# Reshaping a minibinder for a signal peptidase

The target is signal peptidase from Euzebya, possibly a single domain of it. Signal peptidases cut the leader segments off exported proteins.

Target sequence: MAVLLAVLLGTARLVTLPRVTVEGPSMLPTLLPGDRLLVLPGPVRPGCLVVVSHPRNPGLLLVKRADAVDRRTVTVRGDNPSASTDSRHFGPVPRRLVLGRPVYRYSPADRSGWLWST

The site is a patch of strands and loops. Its strands supply R19, R36, L38, V39, L40, Y104, Y106 and S107; its loops supply R13, L14, V15, P18, P41, P108, A109, S112, G113 and W114. So greasy and aromatic surface lies beside positively charged arginines.

The binder is a 65-residue minibinder.

Starting binder: DGEKNKVVEEIFDEFFDGLEQGISVEEAVAKQLEYARNAYENGEIDKKFYKDASEALLFFYLANQ

A model of the two together, with the target as the first chain:
């Protein structure tokens, strides 16, 4: 009884946003729709990929590239500007809405790999 | 070929499914590292995928301490 309860409580450390699936063409050609990505916490620097919560639609998650970073906000851009809704449309994203950094594409397997140098 | 590709994806999909079901990060990482090792030893994934998957799982573990 107590042991089972302790094991269940130990699992409560789950990271909130461990993976994302890319939807839409906004990150072409860097990321394709259907790509599945491992997301890690960590510092955001200009040029890195980021996952953000849309500042005007809280249930909507976006995968974009950090263009500018300051203490309070991150300005984001899609790699495919003609098909991207980003900070050009909704302004800088508050830091609290930055949910993580995609670092590894694990699906599809034939395009799997680290995303550091994209 | 298709089954090798599916194994790479399954390593991570099963990992994340386990986390969503409440398996601890430590337990999920250990389980999937063993799965990846067995897959590599059985020829189901190559050395590069085994190395990358293992490192990704370990980075995830370290990031969630």
């Amino acid at each position: 009884m107590a042991v089972l309860l302790a094991v269940l409580l130990g699992t409560a450390r789950l990271v909130t946003l461990p993976r994302v699936t890319v939807e839409g063409p906004s990150m072409l050609p860097t990321l394709l729709p259907g790509d599945r990505l491992l997301v890690l916490p960590g510092p955001v620097r200009p040029g890195c990929l980021v996952v953000v919560s849309h500042p005007r639609n809280p249930g909507l998650l976006l995968v974009k590239r950090a263009d500018a970073v300051d203490r309070r906000t991150v300005t984001v851009r899609g790699d495919n500007p003609s098909a991207s809704t980003d900070s050009r449309h909704f302004g800088p994203v508050p830091r609290r809405l930055v949910l993580g950094r995609p670092v590894y594409r694990y699906s599809p397997a034939d395009r799997s790999g680290w995303l550091w140098s994209t | 070929d298709g089954e090798k590709n599916k194994v790479v994806e399954e390593i991570f999909d099963e990992f994340f499914d386990g986390l969503e079901q409440g398996i601890s990060v430590e337990e999920a990482v250990a389980k999937q590292l063993e799965y990846a090792r067995n897959a590599y030893e059985n020829g189901e994934i190559d050395k590069k995928f085994y190395k990358d998957a293992s490192e990704a799982l370990l980075f995830f573990y370290l990031a969630n301490q």

Helix 1 of the binder brings F12 and F16 to the greasy strands, with E9, D13, D17 and E20 forming salt bridges to target R19 or R36. Helix 3 adds A56, F59 and F60. Every structure and binding effect here is computed, not measured, and may be mistaken.

Each round tests its replacements on the running best, which at first is the starting binder. Try to guess before reading each result.

## Round 1: E27->S

Does E27->S bring about stronger binding than that of the running best?

Result: Yes, stronger binding is predicted, and S27 is carried forward. Position 27 is in helix 2, and neither glutamate nor serine steadily touches the target. The contacts therefore don't explain the gain.

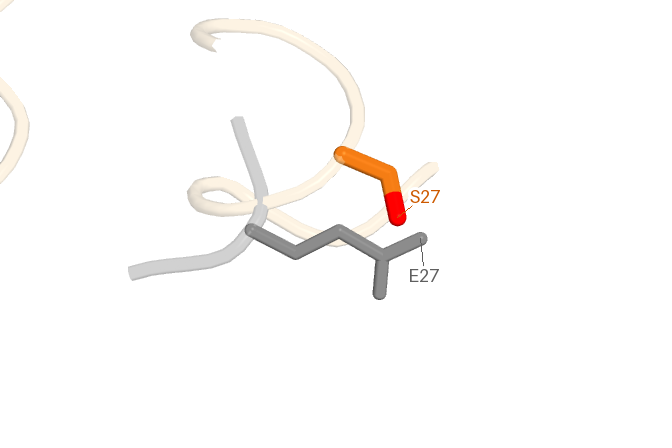
Close-up of E27->S, with the old side chain in gray and the new one in orange; no target residue (blue) is close enough to be drawn. In every panel, a dashed line is a polar contact in that particular model; the text counts only contacts that most of the models share.

## Round 2: L62->K

If I introduce L62->K, does binding go down?

Result: Yes, it is predicted to drop sharply, so L62 stays. This helix 3 position has no steady target contact with either side chain. Nearby, binder N64 loses its packing against target P41, a small change that hardly accounts for so large a fall.

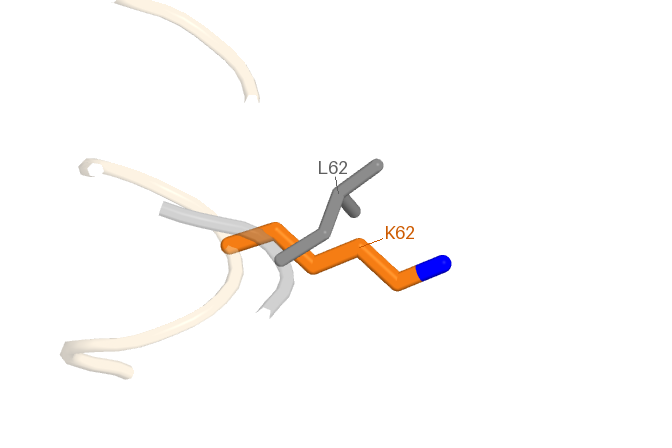
Close-up of L62->K; no target residue is close enough to be drawn.

## Round 3: D13->E + F16->Y + D17->H

What does D13->E + F16->Y + D17->H do to the strength of the complex?

Result: It weakens it greatly, by prediction, and the running best stands. All three positions are in helix 1. E13 keeps the salt bridges to R19 and R36 and adds a hydrogen bond to Y106. Y16 still packs on R19 and L38 but loses P18 and Y106, while its side chain hydrogen-bonds to the backbone of V39. H17 all but gives up R19, where D17 had a salt bridge. Losing that negative charge may hurt, but the three effects can't be separated.

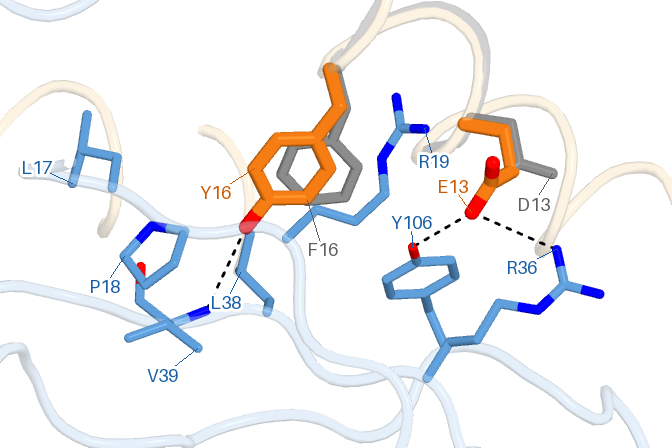
Close-up of D13->E and F16->Y, the old binder laid onto the new pose, with target residues L17, P18, R19, R36, L38, V39 and Y106.

## Round 4: F16->M + D17->A + A53->V

Characterise the binding outcome of F16->M + D17->A + A53->V.

Result: Severely impaired binding is predicted; nothing is carried forward. In the running best, F16 packs on P18, R19, L38 and Y106, D17 pairs with R19, and A53 in helix 3 only grazes Y104. The variant's placement is too uncertain to read new contacts. Losing an aromatic ring and a negative charge together may be costly, though neither can be blamed alone.

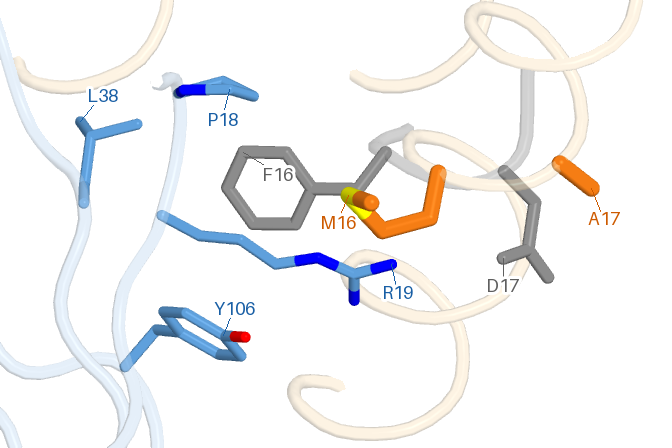
Close-up of F16->M and D17->A, the variant laid onto the earlier design's pose, with target residues P18, R19, L38 and Y106.

## Round 5: F16->L + D52->E + S54->L

Does F16->L + D52->E + S54->L bring about stronger binding than that of the running best?

Result: No, binding is predicted to weaken greatly, and the running best is kept. Besides F16, the round alters two helix 3 positions: D52, which packs on Y104, and S54, which has no steady target contact. Again the model gives no trustworthy placement. The smaller, ringless leucine may fill the F16 site poorly, but this round cannot isolate it.

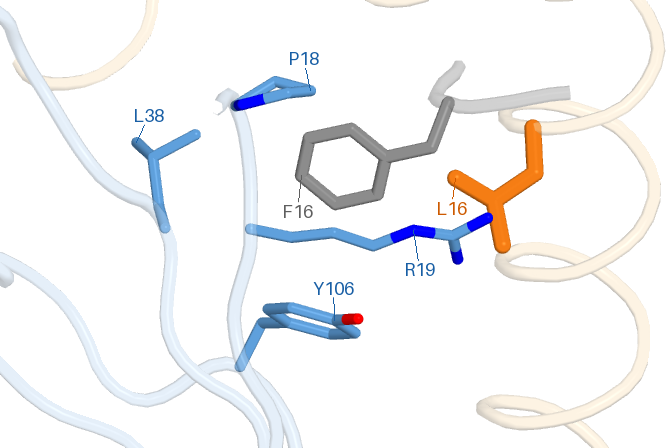
Close-up of F16->L, the variant laid onto the earlier design's pose, with target residues P18, R19, L38 and Y106.

## Round 6: G18->A

If I introduce G18->A, does binding go down?

Result: Yes, a plain drop is predicted, so G18 stays. This helix 1 position has no steady contact with the target before or after. Elsewhere, F59 loses W116 and N64 loses P41. The contacts do not show why one added methyl group would cause this.

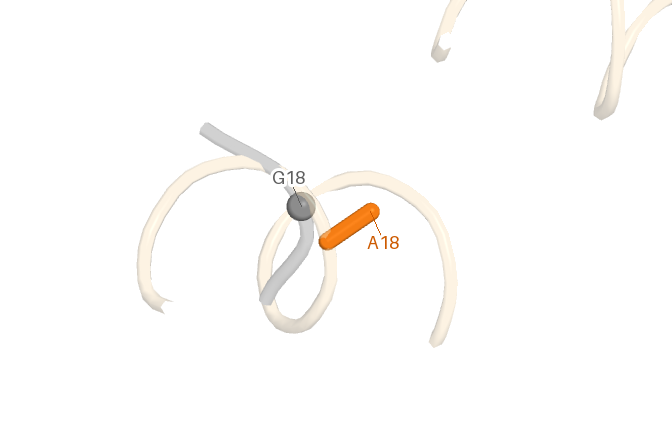
Close-up of G18->A; no target residue is close enough to be drawn.

## Round 7: F60->Y

What does F60->Y do to the strength of the complex?

Result: It is predicted to weaken it greatly, and F60 is retained. In helix 3, F60 packs on V15, P18, L38 and L40. Y60 keeps all of these except V15. The likely trouble is the added hydroxyl, a polar group facing a greasy surface.

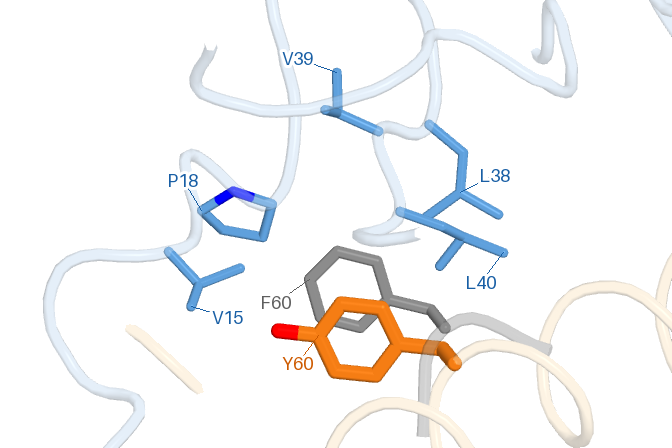
Close-up of F60->Y, with target residues V15, P18, L38, V39 and L40.

## Round 8: F60->L

Characterise the binding outcome of F60->L.

Result: Badly impaired binding is predicted; F60 remains. L60 keeps only L40 of the four contacts. F12 picks up L38, D13 a hydrogen bond to Y106 and F59 packing on L40, while A56 loses Y104 and N64 loses P41. Leucine is greasy but smaller and ringless, so it probably covers too little of this surface.

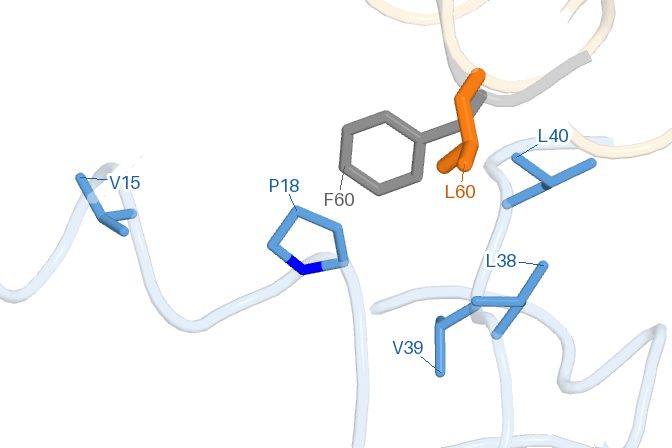
Close-up of F60->L, with target residues V15, P18, L38, V39 and L40.

## Round 9: F59->R

Does F59->R bring about stronger binding than that of the running best?

Result: No, much weaker binding is predicted, and F59 stays for now. F59, in helix 3, packs on W114 and W116. With arginine the model cannot settle on a pose. A long, charged side chain probably suits this aromatic patch poorly.

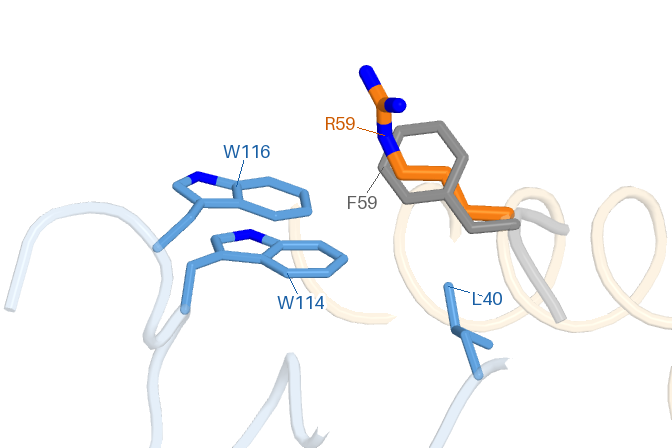
Close-up of F59->R, the variant laid onto the earlier design's pose, with target residues L40, W114 and W116.

## Round 10: F16->L

If I introduce F16->L, does binding go down?

Result: Yes, a steep drop is predicted, and F16 is kept. Leucine is now tested here alone, and the pose is again unreliable. This replacement is therefore enough by itself to cause a large predicted loss, probably because leucine lacks the ring's size and flat face against P18, R19, L38 and Y106.

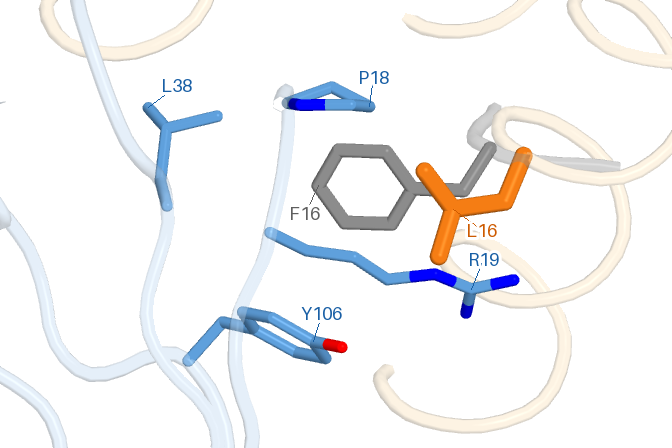
Close-up of F16->L alone, the variant laid onto the earlier design's pose, with target residues P18, R19, L38 and Y106.

## Round 11: E9->Q + F16->M + F49->L

What does E9->Q + F16->M + F49->L do to the strength of the complex?

Result: It greatly weakens it in the prediction, and none is adopted. E9 in helix 1 has a salt bridge with R36 and a hydrogen bond to S107; F49 in helix 3 only skims S112. The new pose is uncertain. Glutamine has no charge to pair with R36, which may contribute alongside the change at F16.

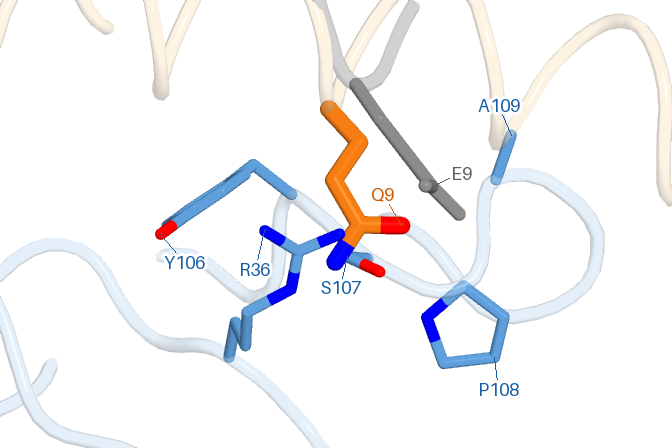
Close-up of E9->Q, the variant laid onto the earlier design's pose, with target residues R36, Y106, S107, P108 and A109.

## Round 12: F12->M + F16->Q + E20->Y

Characterise the binding outcome of F12->M + F16->Q + E20->Y.

Result: Strongly impaired binding is predicted, and the running best is unchanged. These helix 1 replacements remove F12 from Y104 and Y106, F16 from its greasy site, and E20 from its salt bridge with R19. No dependable pose emerges. Two rings and one charge go at once, so the blame is shared.

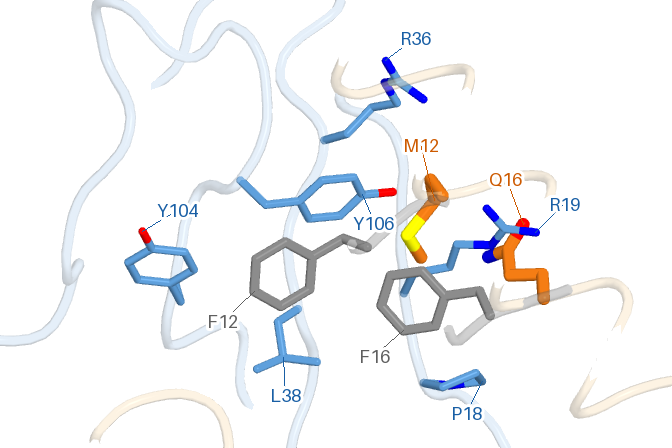
Close-up of F12->M and F16->Q, the variant laid onto the earlier design's pose, with target residues P18, R19, R36, L38, Y104 and Y106.

## Round 13: F12->Y

Does F12->Y bring about stronger binding than that of the running best?

Result: No, binding is expected to weaken greatly, so F12 stays. F12 packs on Y104 and Y106, and the model is unsure where the tyrosine variant sits. The ring is still there, so the added polar hydroxyl is the likely problem.

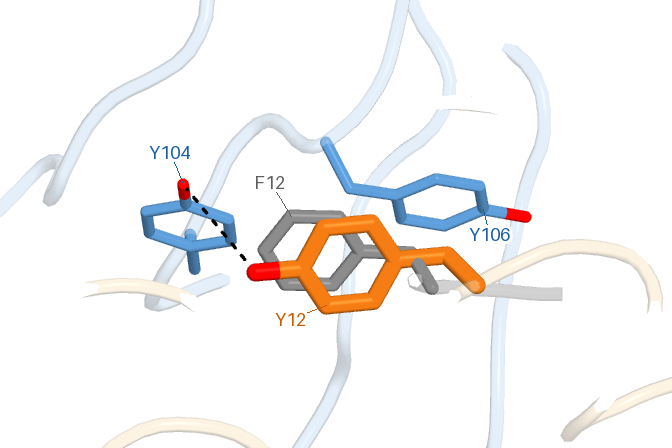
Close-up of F12->Y, with target residues Y104 and Y106.

## Round 14: E9->H

If I introduce E9->H, does binding go down?

Result: Yes, a large drop is predicted, and E9 is kept. H9 has no steady target contact, so the links to R36 and S107 vanish. V8 gains packing on Y106 and S107, and N5 exchanges its packing on A109 for a hydrogen bond to that residue's backbone. These gains don't appear to compensate for the lost negative charge facing R36.

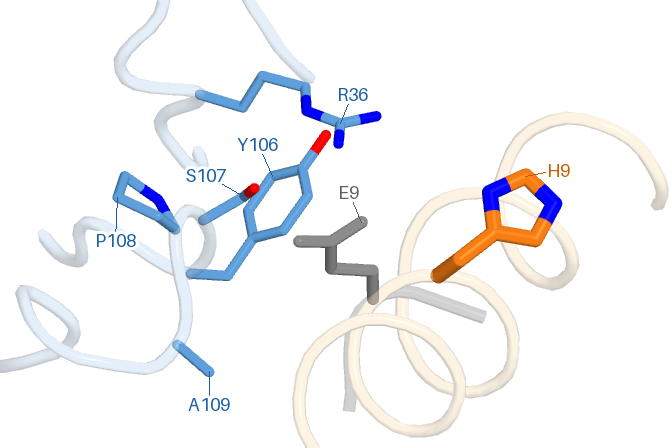
Close-up of E9->H, with target residues R36, Y106, S107, P108 and A109.

## Round 15: F49->V + F59->A + L62->K

What does F49->V + F59->A + L62->K do to the strength of the complex?

Result: It is predicted to strengthen it, and all three are carried forward. V49 and K62 have no steady target contact, and A59 only brushes L40 and W114. N5 also loses A109, and D17 its salt bridge with R19. With contacts lost, the interface doesn't explain the gain. L62->K looked harmful alone in round 2, so its effect seems to depend on its companions, and no single replacement earns the credit.

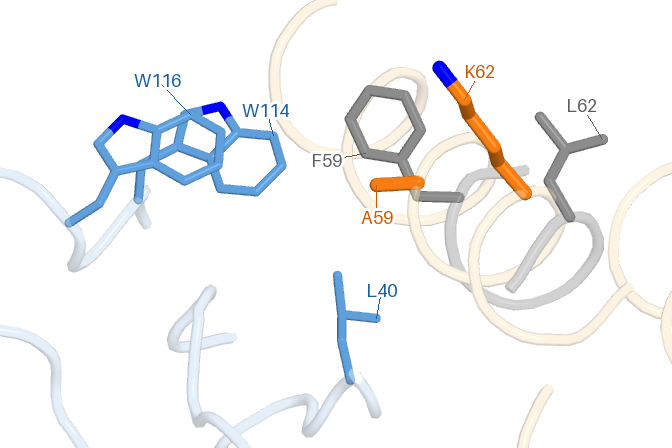
Close-up of F59->A and L62->K, with target residues L40, W114 and W116.

## Round 16: I45->M

Characterise the binding outcome of I45->M.

Result: Improved binding is predicted, and M45 joins the running best. Position 45 is in the loop before helix 3 and has no steady target contact either way. E55 gains a hydrogen bond to W114, while E9 loses its hydrogen bond to S107 and D52 its packing on Y104. This mixed exchange leaves the gain unexplained.

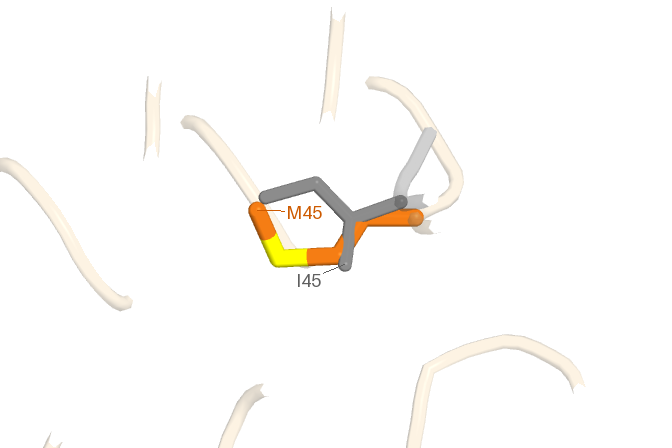
Close-up of I45->M; no target residue is close enough to be drawn.

## Round 17: A56->M

Does A56->M bring about stronger binding than that of the running best?

Result: No, far weaker binding is predicted, and A56 stays. In helix 3, A56 packs on Y104 and W114. M56 keeps both and adds L38, L40 and V103, yet E9 loses A109, F16 loses Y106 and F60 loses P18. The larger side chain probably crowds its neighbors, costing more than its own contacts bring.

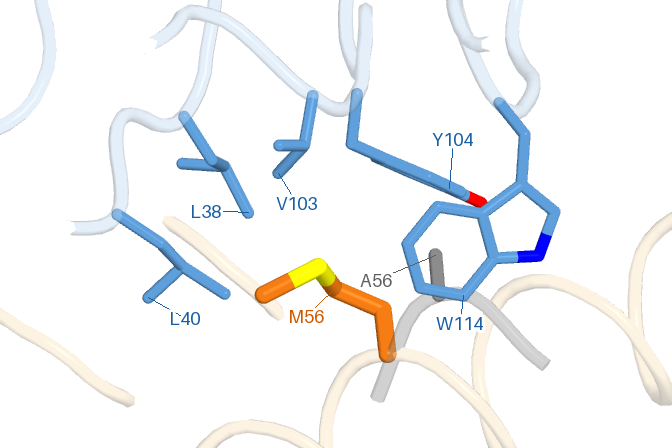
Close-up of A56->M, with target residues L38, L40, V103, Y104 and W114.

## Round 18: E9->Q + D13->M + F16->E

If I introduce E9->Q + D13->M + F16->E, does binding go down?

Result: Yes, it is predicted to drop steeply, and the running best stands. E9 and D13 both have salt bridges with R36, and F16 fills its greasy site. The variant has no reliable pose. The round removes two negative charges facing an arginine and puts one on a greasy patch, a poor match overall, though the shares are unknown.

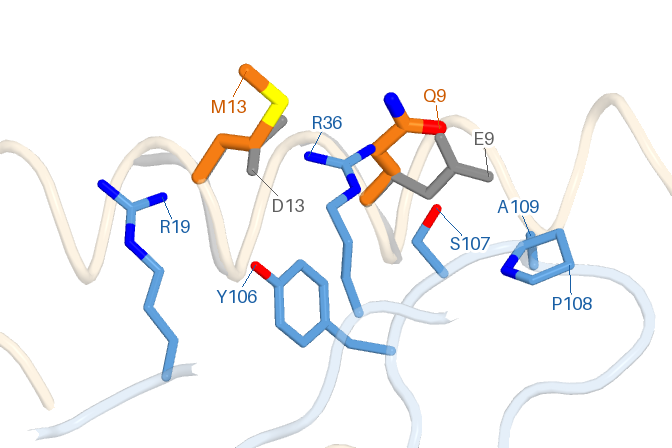
Close-up of E9->Q and D13->M, the variant laid onto the earlier design's pose, with target residues R19, R36, Y106, S107, P108 and A109.

## The overall best

The best design is the one from round 16, carrying E27->S, I45->M, F49->V, F59->A and L62->K. Its binding is predicted to be far stronger than the starting binder's.

Final binder: DGEKNKVVEEIFDEFFDGLEQGISVESAVAKQLEYARNAYENGEMDKKVYKDASEALLAFYKANQ

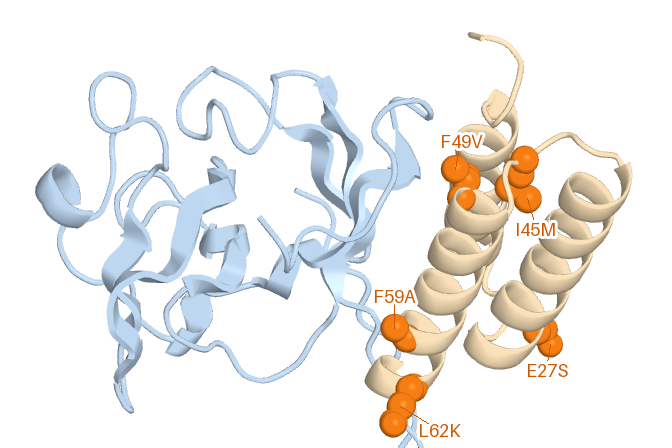
The whole final complex, with the target in pale blue, the binder in pale orange and the side chains that differ from the start as orange spheres.

## What this target wants from a binder

The predictions favor phenylalanine at F12, F16 and F60, which cover target P18, L38, L40, Y104 and Y106. Tyrosine at F12 or F60, and leucine at F16 or F60, each look costly alone; the other replacements at F12 and F16 came in groups.

They also favor a negative charge at E9, facing R36. Histidine fails there alone, and glutamine only in combinations. D13 also pairs with R36 in the final model, but its own worth was never isolated. Nor was that of D17 or E20, whose salt bridges to R19 are absent from the final model.

Position 56 favors a small side chain: alanine fits beside Y104 and W114, while methionine seems too large. At 59 the ring looks dispensable, since alanine is tolerated among the round 15 replacements, but arginine is best avoided.

Finally, positions away from the target still matter. Replacements at 27 and 45 help without touching it, G18->A hurts, and L62->K changes with its context. Contacts alone are an incomplete guide, so such positions deserve testing too.